# Mutating a minibinder against a Bacillales DUF4440 protein

The starting design was a helical minibinder of 73 residues, modelled against a DUF4440 domain-containing protein from Bacillales.

Target sequence: MSDDKEKILAVYQRINEAMVNKDTEMLDNIFNDNHKFLHMNGYQQSKQEWLEQIENEEMKYFKTMPQKITVTFNGNTAILICDNKIDARIYGIRNTWSMKVRMYFEKRGEEWFPVRASESTSI

Starting binder sequence: ISEEIEKMIEKYAKKAYKLYQEIGITEKSLNSIIEYFKKQFEFFKNSKNYKERFDFLLNLLVESLKLKKRKLQ

Co-folded model of the target and the binder:
């Protein structure tokens, strides 16, 4: 049984739950300060911008419904890819968005941490 | 809002309006779409790159229309 895969999935689940619960303190603790949130067409958010927009509800998440998750390992690094249906109101537009999320992880000790960037593209 | 920014807003609003018309959604007026982009500009006015922000907003509208297009078919 892959203990590392289960740890990464738990981190991703915690991220999704924090988004829905508007728990910006949890998200601030999970992501380092230089983490970048990348969207199609080169639109990029800093961690500060993303958390501010969650707090002011310009990015309001109501529910996430992961459909398919794969995790690929290379030593102490991993890539999570999730096809995720996200019920959210983004800049005044509410939809159930079908998103492909790519997230990079590094192992430090016995724990896995998101690193560098998270990428979201529409399916 | 400067004249340059107003012209950019009109450009993006016209693109969105055309997309609504192409899929048969006629209840969205051009003026209502202009007002949407003006509202969003107030959130982005300190941004260095308005084009990337407006491209993203247009992309959100396109994604939103995918579901409506299927229902109209």
């Amino acid at each position: 049984m892959s203990d590392d895969k289960e740890k990464i999935l738990a981190v991703y689940q915690r991220i999704n739950e924090a988004m829905v619960n508007k728990d910006t303190e949890m998200l601030d603790n999970i992501f380092n300060d230089n983490h970048k949130f990348l969207h199609m067409n080169g639109y990029q958010q800093s961690k500060q911008e993303w958390l501010e927009q969650i707090e002011n509800e310009e990015m309001k998440y109501f529910k996430t419904m992961p459909q398919k998750i794969t995790v690929t390992f290379n030593g102490n690094t991993a890539i999570l890819i999730c096809d995720n249906k996200i019920d959210a109101r983004i800049y005044g537009i509410r939809n159930t968005w079908s998103m492909k999320v790519r997230m990079y992880f590094e192992k430090r000790g016995e724990e896995w941490f998101p690193v560098r960037a998270s990428e979201s593209t529409s399916i | 809002i400067s004249e340059e920014i107003e012209k950019m807003i009109e450009k993006y609003a016209k693109k969105a309006y055309k997309l609504y018309q192409e899929i048969g959604i006629t209840e969205k007026s051009l003026n209502s779409i202009i007002e949407y982009f003006k509202k969003q500009f107030e959130f982005f006015k300190n941004s260095k790159n308005y084009k990337e922000r407006f491209d993203f907003l247009l992309n959100l509208l396109v994604e939103s229309l995918k579901l409506k297009k299927r229902k109209l078919q």

All structures and binding effects described here were computed rather than measured.

The binder met the target with its second and third helices. From helix 2, Tyr36 and Gln40 hydrogen-bonded to the backbone of target Tyr91, a loop residue against which binder Phe44 also rested. Along helix 3, Phe56, Leu57, Leu60 and Leu61 covered a largely hydrophobic surface that included target Ile90, Tyr91, Ile93 and Trp97. Binder Arg53 and Glu63 added polar contacts on either side. Each candidate was made from, and compared with, the best design so far, called the reference.

1. Introducing R53V into the binder decreased its predicted affinity for the target. In helix 3, Arg53 had lain against target Tyr43, hydrogen-bonded to it and formed a salt bridge with target Glu49. Valine has neither the reach nor the charge for that role, a plausible cause of the loss, although the candidate could not be placed reliably on the target. The starting design remained the reference.

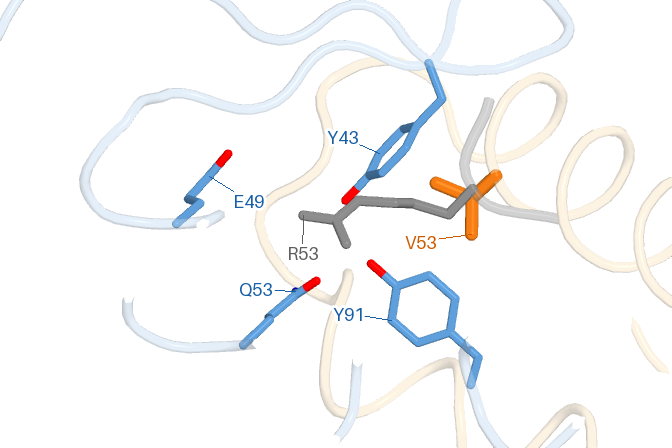
Binder mutation R53V near target Tyr43, Glu49, Gln53 and Tyr91, with the old side chain gray, the new one orange and target residues blue. Here and below, any dashes link polar atoms that lie close in one sampled model; the discussion ignores those that don't recur across predictions.

2. In the model, L57Y/N59V appeared to leave the binder far better at binding the target. Leu57 had touched only target Tyr91, whereas the larger tyrosine also reached Ile93. Val59 kept the asparagine's contact with target Met40 and added Asn41. Elsewhere, binder Asn49 gained a hydrogen bond to target Glu49 and binder Arg53 a salt bridge to target Glu58, while helix 2 lost several contacts. Better nonpolar coverage may explain the gain, but neither mutation could be credited alone. Both were carried forward.

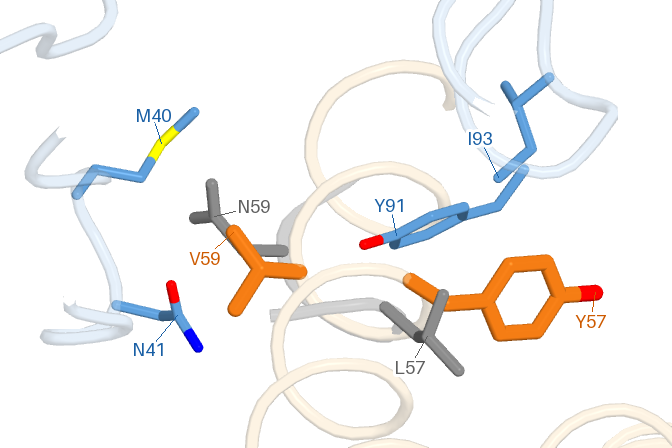
Binder mutations L57Y/N59V with target Met40, Asn41, Tyr91 and Ile93.

3. The L61F candidate was expected to bind more tightly than the reference. Leu61, in helix 3, had only grazed target Ile93, and phenylalanine settled against it. Fuller contact with this strand residue probably helped, and Phe61 joined the reference.

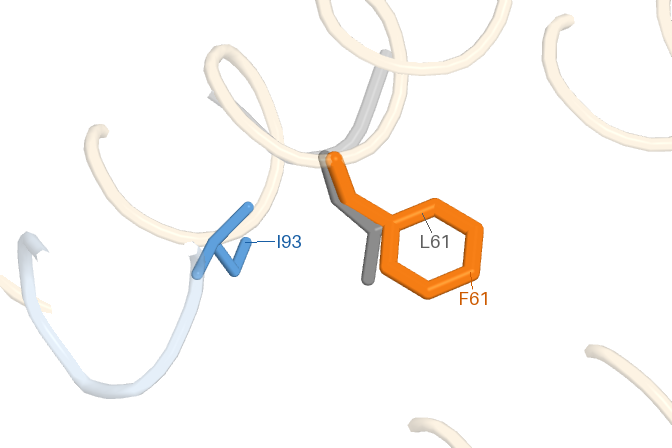
Binder mutation L61F beside target Ile93.

4. With F61E, the binder ranked alongside the reference in predicted binding. Glutamate still leaned on target Ile93, presumably through its methylene groups, while binder Glu63 and Ser64 gained hydrogen bonds to target Ser122 and Asn95, respectively. An aromatic ring was apparently not essential here, perhaps because those bonds compensated. The reference kept Phe61.

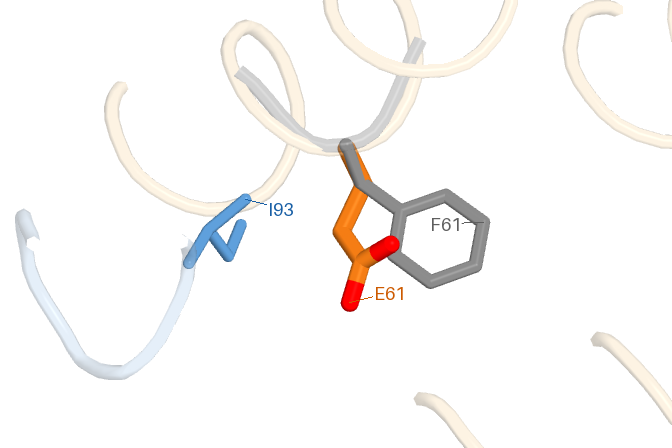
Binder mutation F61E beside target Ile93.

5. Introducing R53P/F61L sharply decreased predicted affinity. No dependable bound arrangement emerged. The mutations removed both the arginine that had engaged target Tyr43, Glu58 and Tyr91 and the ring that had covered target Ile93. Leucine had already ranked below phenylalanine at position 61, and proline can disrupt a helix, so both may have contributed. Neither was kept.

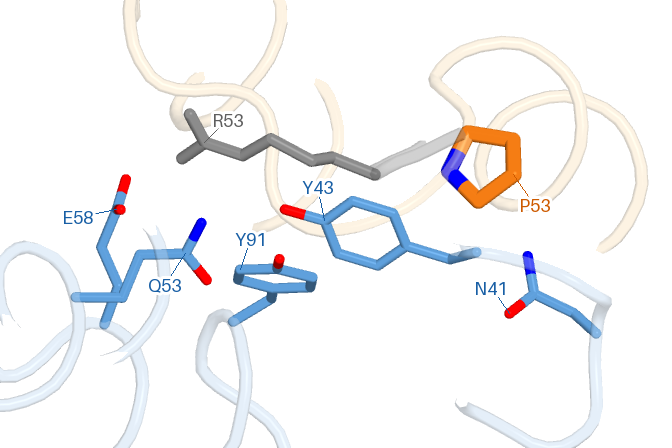
Binder mutation R53P, with the candidate laid onto the earlier design's pose, near target Asn41, Tyr43, Gln53, Glu58 and Tyr91.

6. In the model, Y57F seemed to leave the binder no better or worse at binding. Phenylalanine touched target Tyr91 and Ile93 just as tyrosine had, suggesting that the ring mattered more than its hydroxyl. Tyr57 stayed.

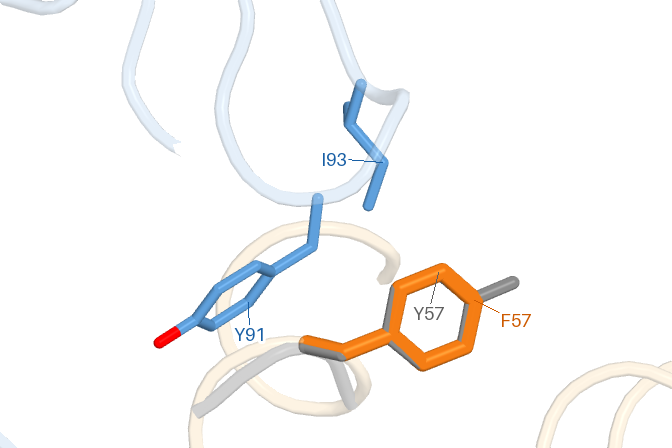
Binder mutation Y57F with target Tyr91 and Ile93.

7. The F61Y candidate was predicted to bind far less tightly than the reference. Phe61 had rested on target Ile93, but with tyrosine the binder's placement became uncertain. Polarity alone was an unlikely cause, since glutamate had been tolerated. A hydroxyl on the tip of a rigid ring might fit poorly, though the contacts did not settle this. Phe61 was retained.

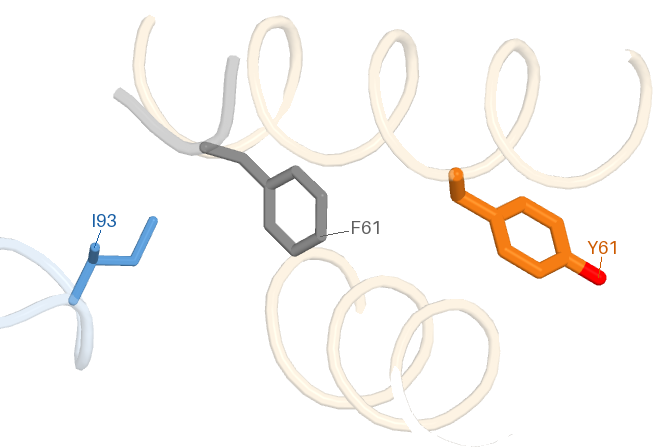
Binder mutation F61Y, with the candidate laid onto the earlier design's pose, beside target Ile93.

8. With L67V/R70W, the binder ranked below the reference in predicted binding. Near the end of helix 3, Leu67 had lain across target Asn95 and Trp97, whereas the shorter valine merely brushed Asn95. Arg70 had hardly reached target Ile123, and tryptophan found no lasting partner. Lost packing at position 67 seemed the likelier cause, but no candidate isolated it. Both mutations were dropped.

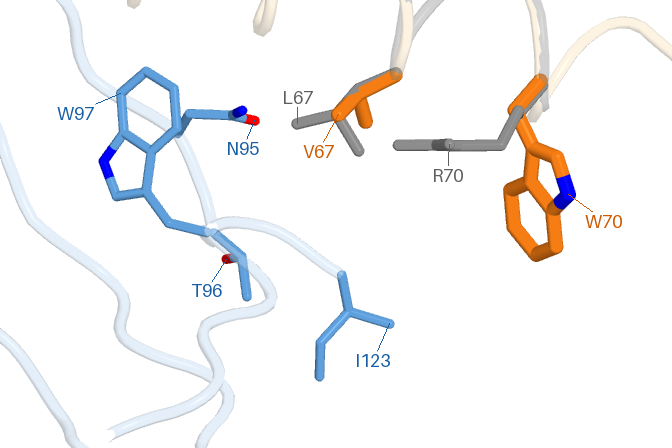
Binder mutations L67V/R70W with target Asn95, Thr96, Trp97 and Ile123.

9. Introducing L60A greatly decreased the computed affinity. From the middle of helix 3, Leu60 had pressed against target Ile90 and Trp97. Alanine made only glancing contact with target Met40, Ile93 and Trp97, so its lone methyl group probably left this hydrophobic patch underfilled. Leu60 stayed.

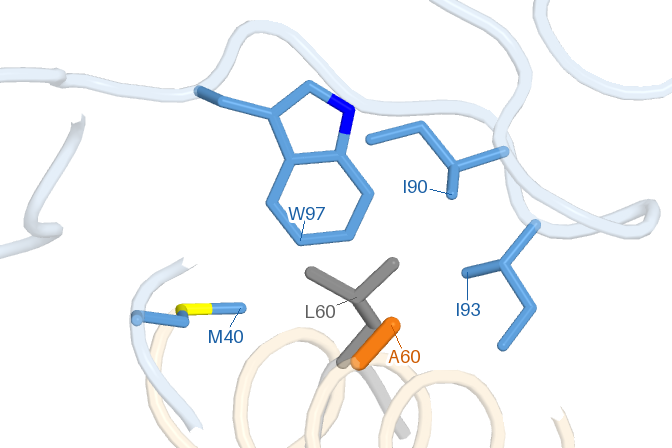
Binder mutation L60A among target Met40, Ile90, Ile93 and Trp97.

10. In the model, F56L appeared to make the binder better at binding the target. Phe56, in helix 3, had contacted target His39, Met40, Asn41, Met59, Ile90 and Tyr91, of which leucine kept only His39, Asn41 and Tyr91. The contacts alone did not explain the gain, although a smaller, more flexible hydrophobic side chain may have fitted with less strain. This candidate became the reference.

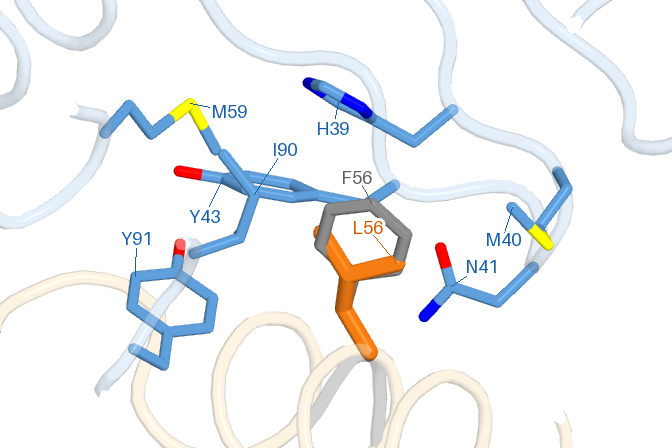
Binder mutation F56L among target His39, Met40, Asn41, Tyr43, Met59, Ile90 and Tyr91.

11. The L56S candidate was expected to bind much less tightly than the reference. Serine hydrogen-bonded to target Asn41 and still touched Tyr91, but lost His39. Nearby, the backbone of binder Glu52 lost its hydrogen bond to target Asn41, and binder Arg53 no longer lay against target Tyr43 and Gln53. New hydrogen bonds, including one from binder Glu63 to target Ser122, apparently could not replace leucine's nonpolar bulk. Leu56 was kept.

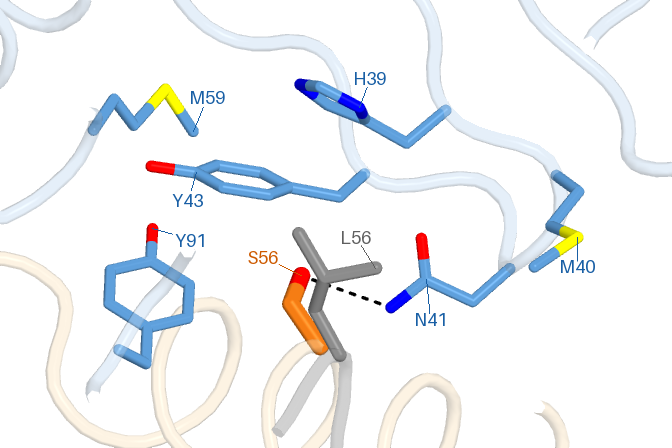
Binder mutation L56S among target His39, Met40, Asn41, Tyr43, Met59 and Tyr91.

12. With N49H, the binder was predicted to rank level with the reference. From this binder loop position, histidine hydrogen-bonded to target Glu49 as asparagine had, so either donor seemed adequate. The reference was unchanged.

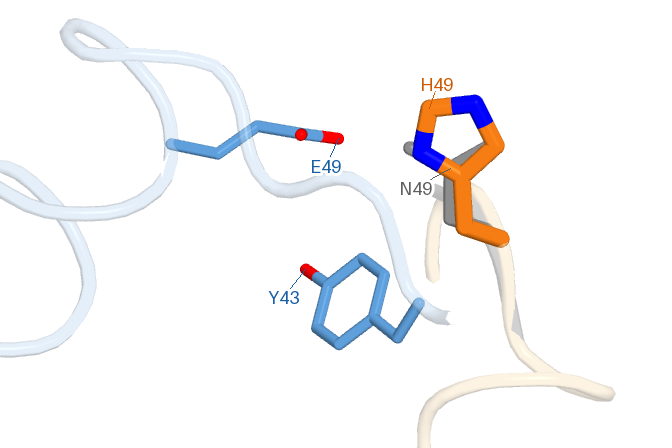
Binder mutation N49H near target Tyr43 and Glu49.

13. Introducing Y57W/V59Y lowered the modelled affinity. Tryptophan preserved the contacts with target Tyr91 and Ile93. Tyr59 kept valine's contact with target Met40, reached Asn41 and hydrogen-bonded to Ser122. Despite these and other gains, binder Glu52 and Asp55 lost interactions with target Asn41, and binder Arg53 lost contact with target Gln53. The bulkier pair may have nudged the start of helix 3 out of place, and it was not adopted.

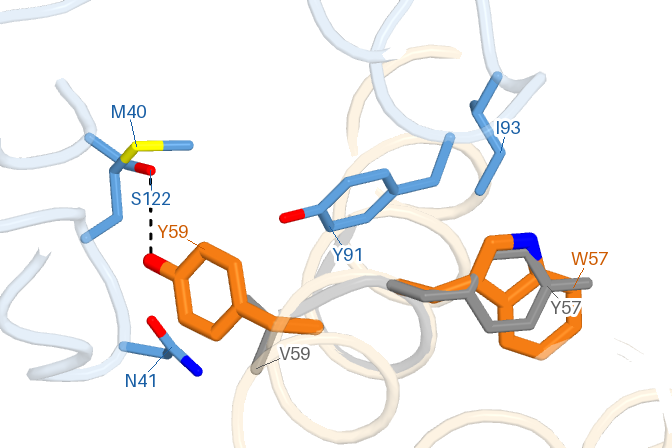
Binder mutations Y57W/V59Y with target Met40, Asn41, Tyr91, Ile93 and Ser122.

14. In the model, F43G left binding about the same. Binder Phe43, in helix 2, had touched target Glu58 in the starting design but had no persistent target contact in the reference. Glycine had none either, which probably explained the tolerance. The mutation was not carried forward.

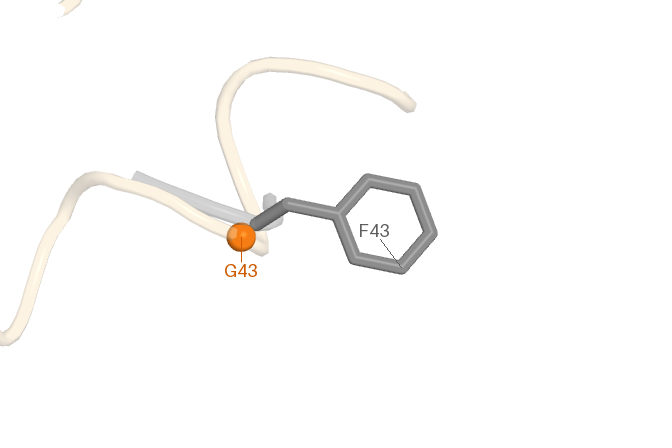
Binder mutation F43G, with no target residue close enough to be drawn.

15. The L56I/E63D candidate was predicted to bind far less tightly than the reference. Isoleucine kept leucine's partners and added target Tyr43. Aspartate, like glutamate, only skimmed target Trp97 and Ser122, and also brushed Met40. Binder Arg53 lost contact with target Gln53. These small shifts did not account for so large a drop. Both new residues favor helices less than those they replaced, a possible cause, but their effects were not separated. The pair was discarded.

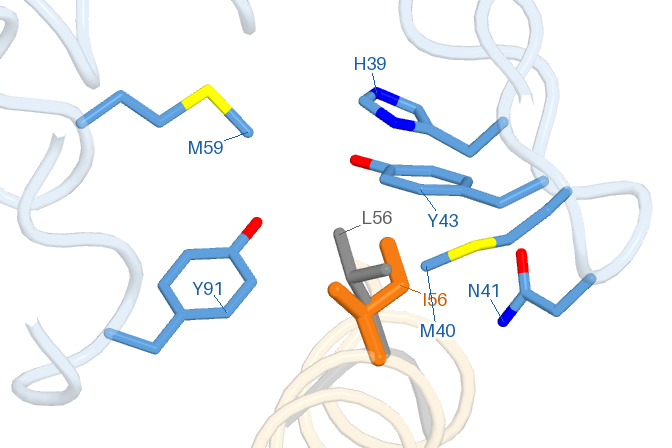
Binder mutation L56I among target His39, Met40, Asn41, Tyr43, Met59 and Tyr91.

16. With R70M, the binder ranked alongside the reference in predicted affinity. Arginine's faint contact with target Ile123 disappeared, as did the contact between binder Arg53 and target Gln53, and methionine formed no lasting replacement. Position 70 therefore seemed peripheral, and Arg70 stayed.

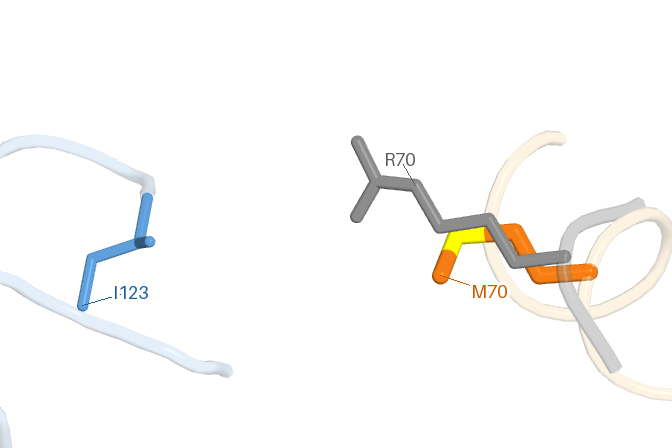
Binder mutation R70M near target Ile123.

The best design overall was candidate 10, which carried F56L/L57Y/N59V/L61F. It was predicted to bind far better than the starting design, through an interface modelled with confidence.

Final binder sequence: ISEEIEKMIEKYAKKAYKLYQEIGITEKSLNSIIEYFKKQFEFFKNSKNYKERFDLYLVLFVESLKLKKRKLQ

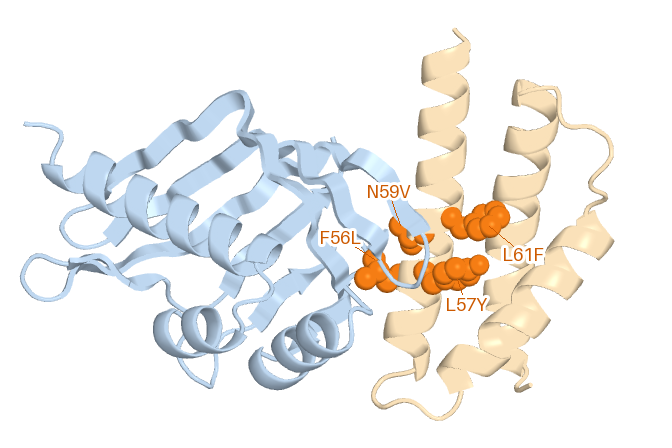
The whole final complex, with the target pale blue, the binder pale orange and the side chains that differ from the start as orange spheres.

For this target, the predictions favored a hydrophobic face on binder helix 3 with closely matched side-chain sizes. That meant leucine at 56 against target His39, Asn41 and Tyr91, tyrosine or phenylalanine at 57 across target Tyr91 and Ile93, and leucine at 60 against target Ile90 and Trp97. Phenylalanine at 61 suited target Ile93, though glutamate did about as well. Binder Val59, on target Met40, and binder Leu67, on target Asn95 and Trp97, completed the face, but these positions were varied only in paired mutations.

At the polar edge, the predictions favored arginine at binder position 53, within reach of a target glutamate, and accepted either hydrogen-bond donor tried at 49. Binder positions 43 and 70 appeared to contribute little. The single changes to avoid were valine at 53, serine at 56, alanine at 60 and tyrosine at 61, and the disfavored pairs were R53P/F61L, L67V/R70W, Y57W/V59Y and L56I/E63D. Extra contacts or hydrogen bonds did not by themselves ensure better predicted binding.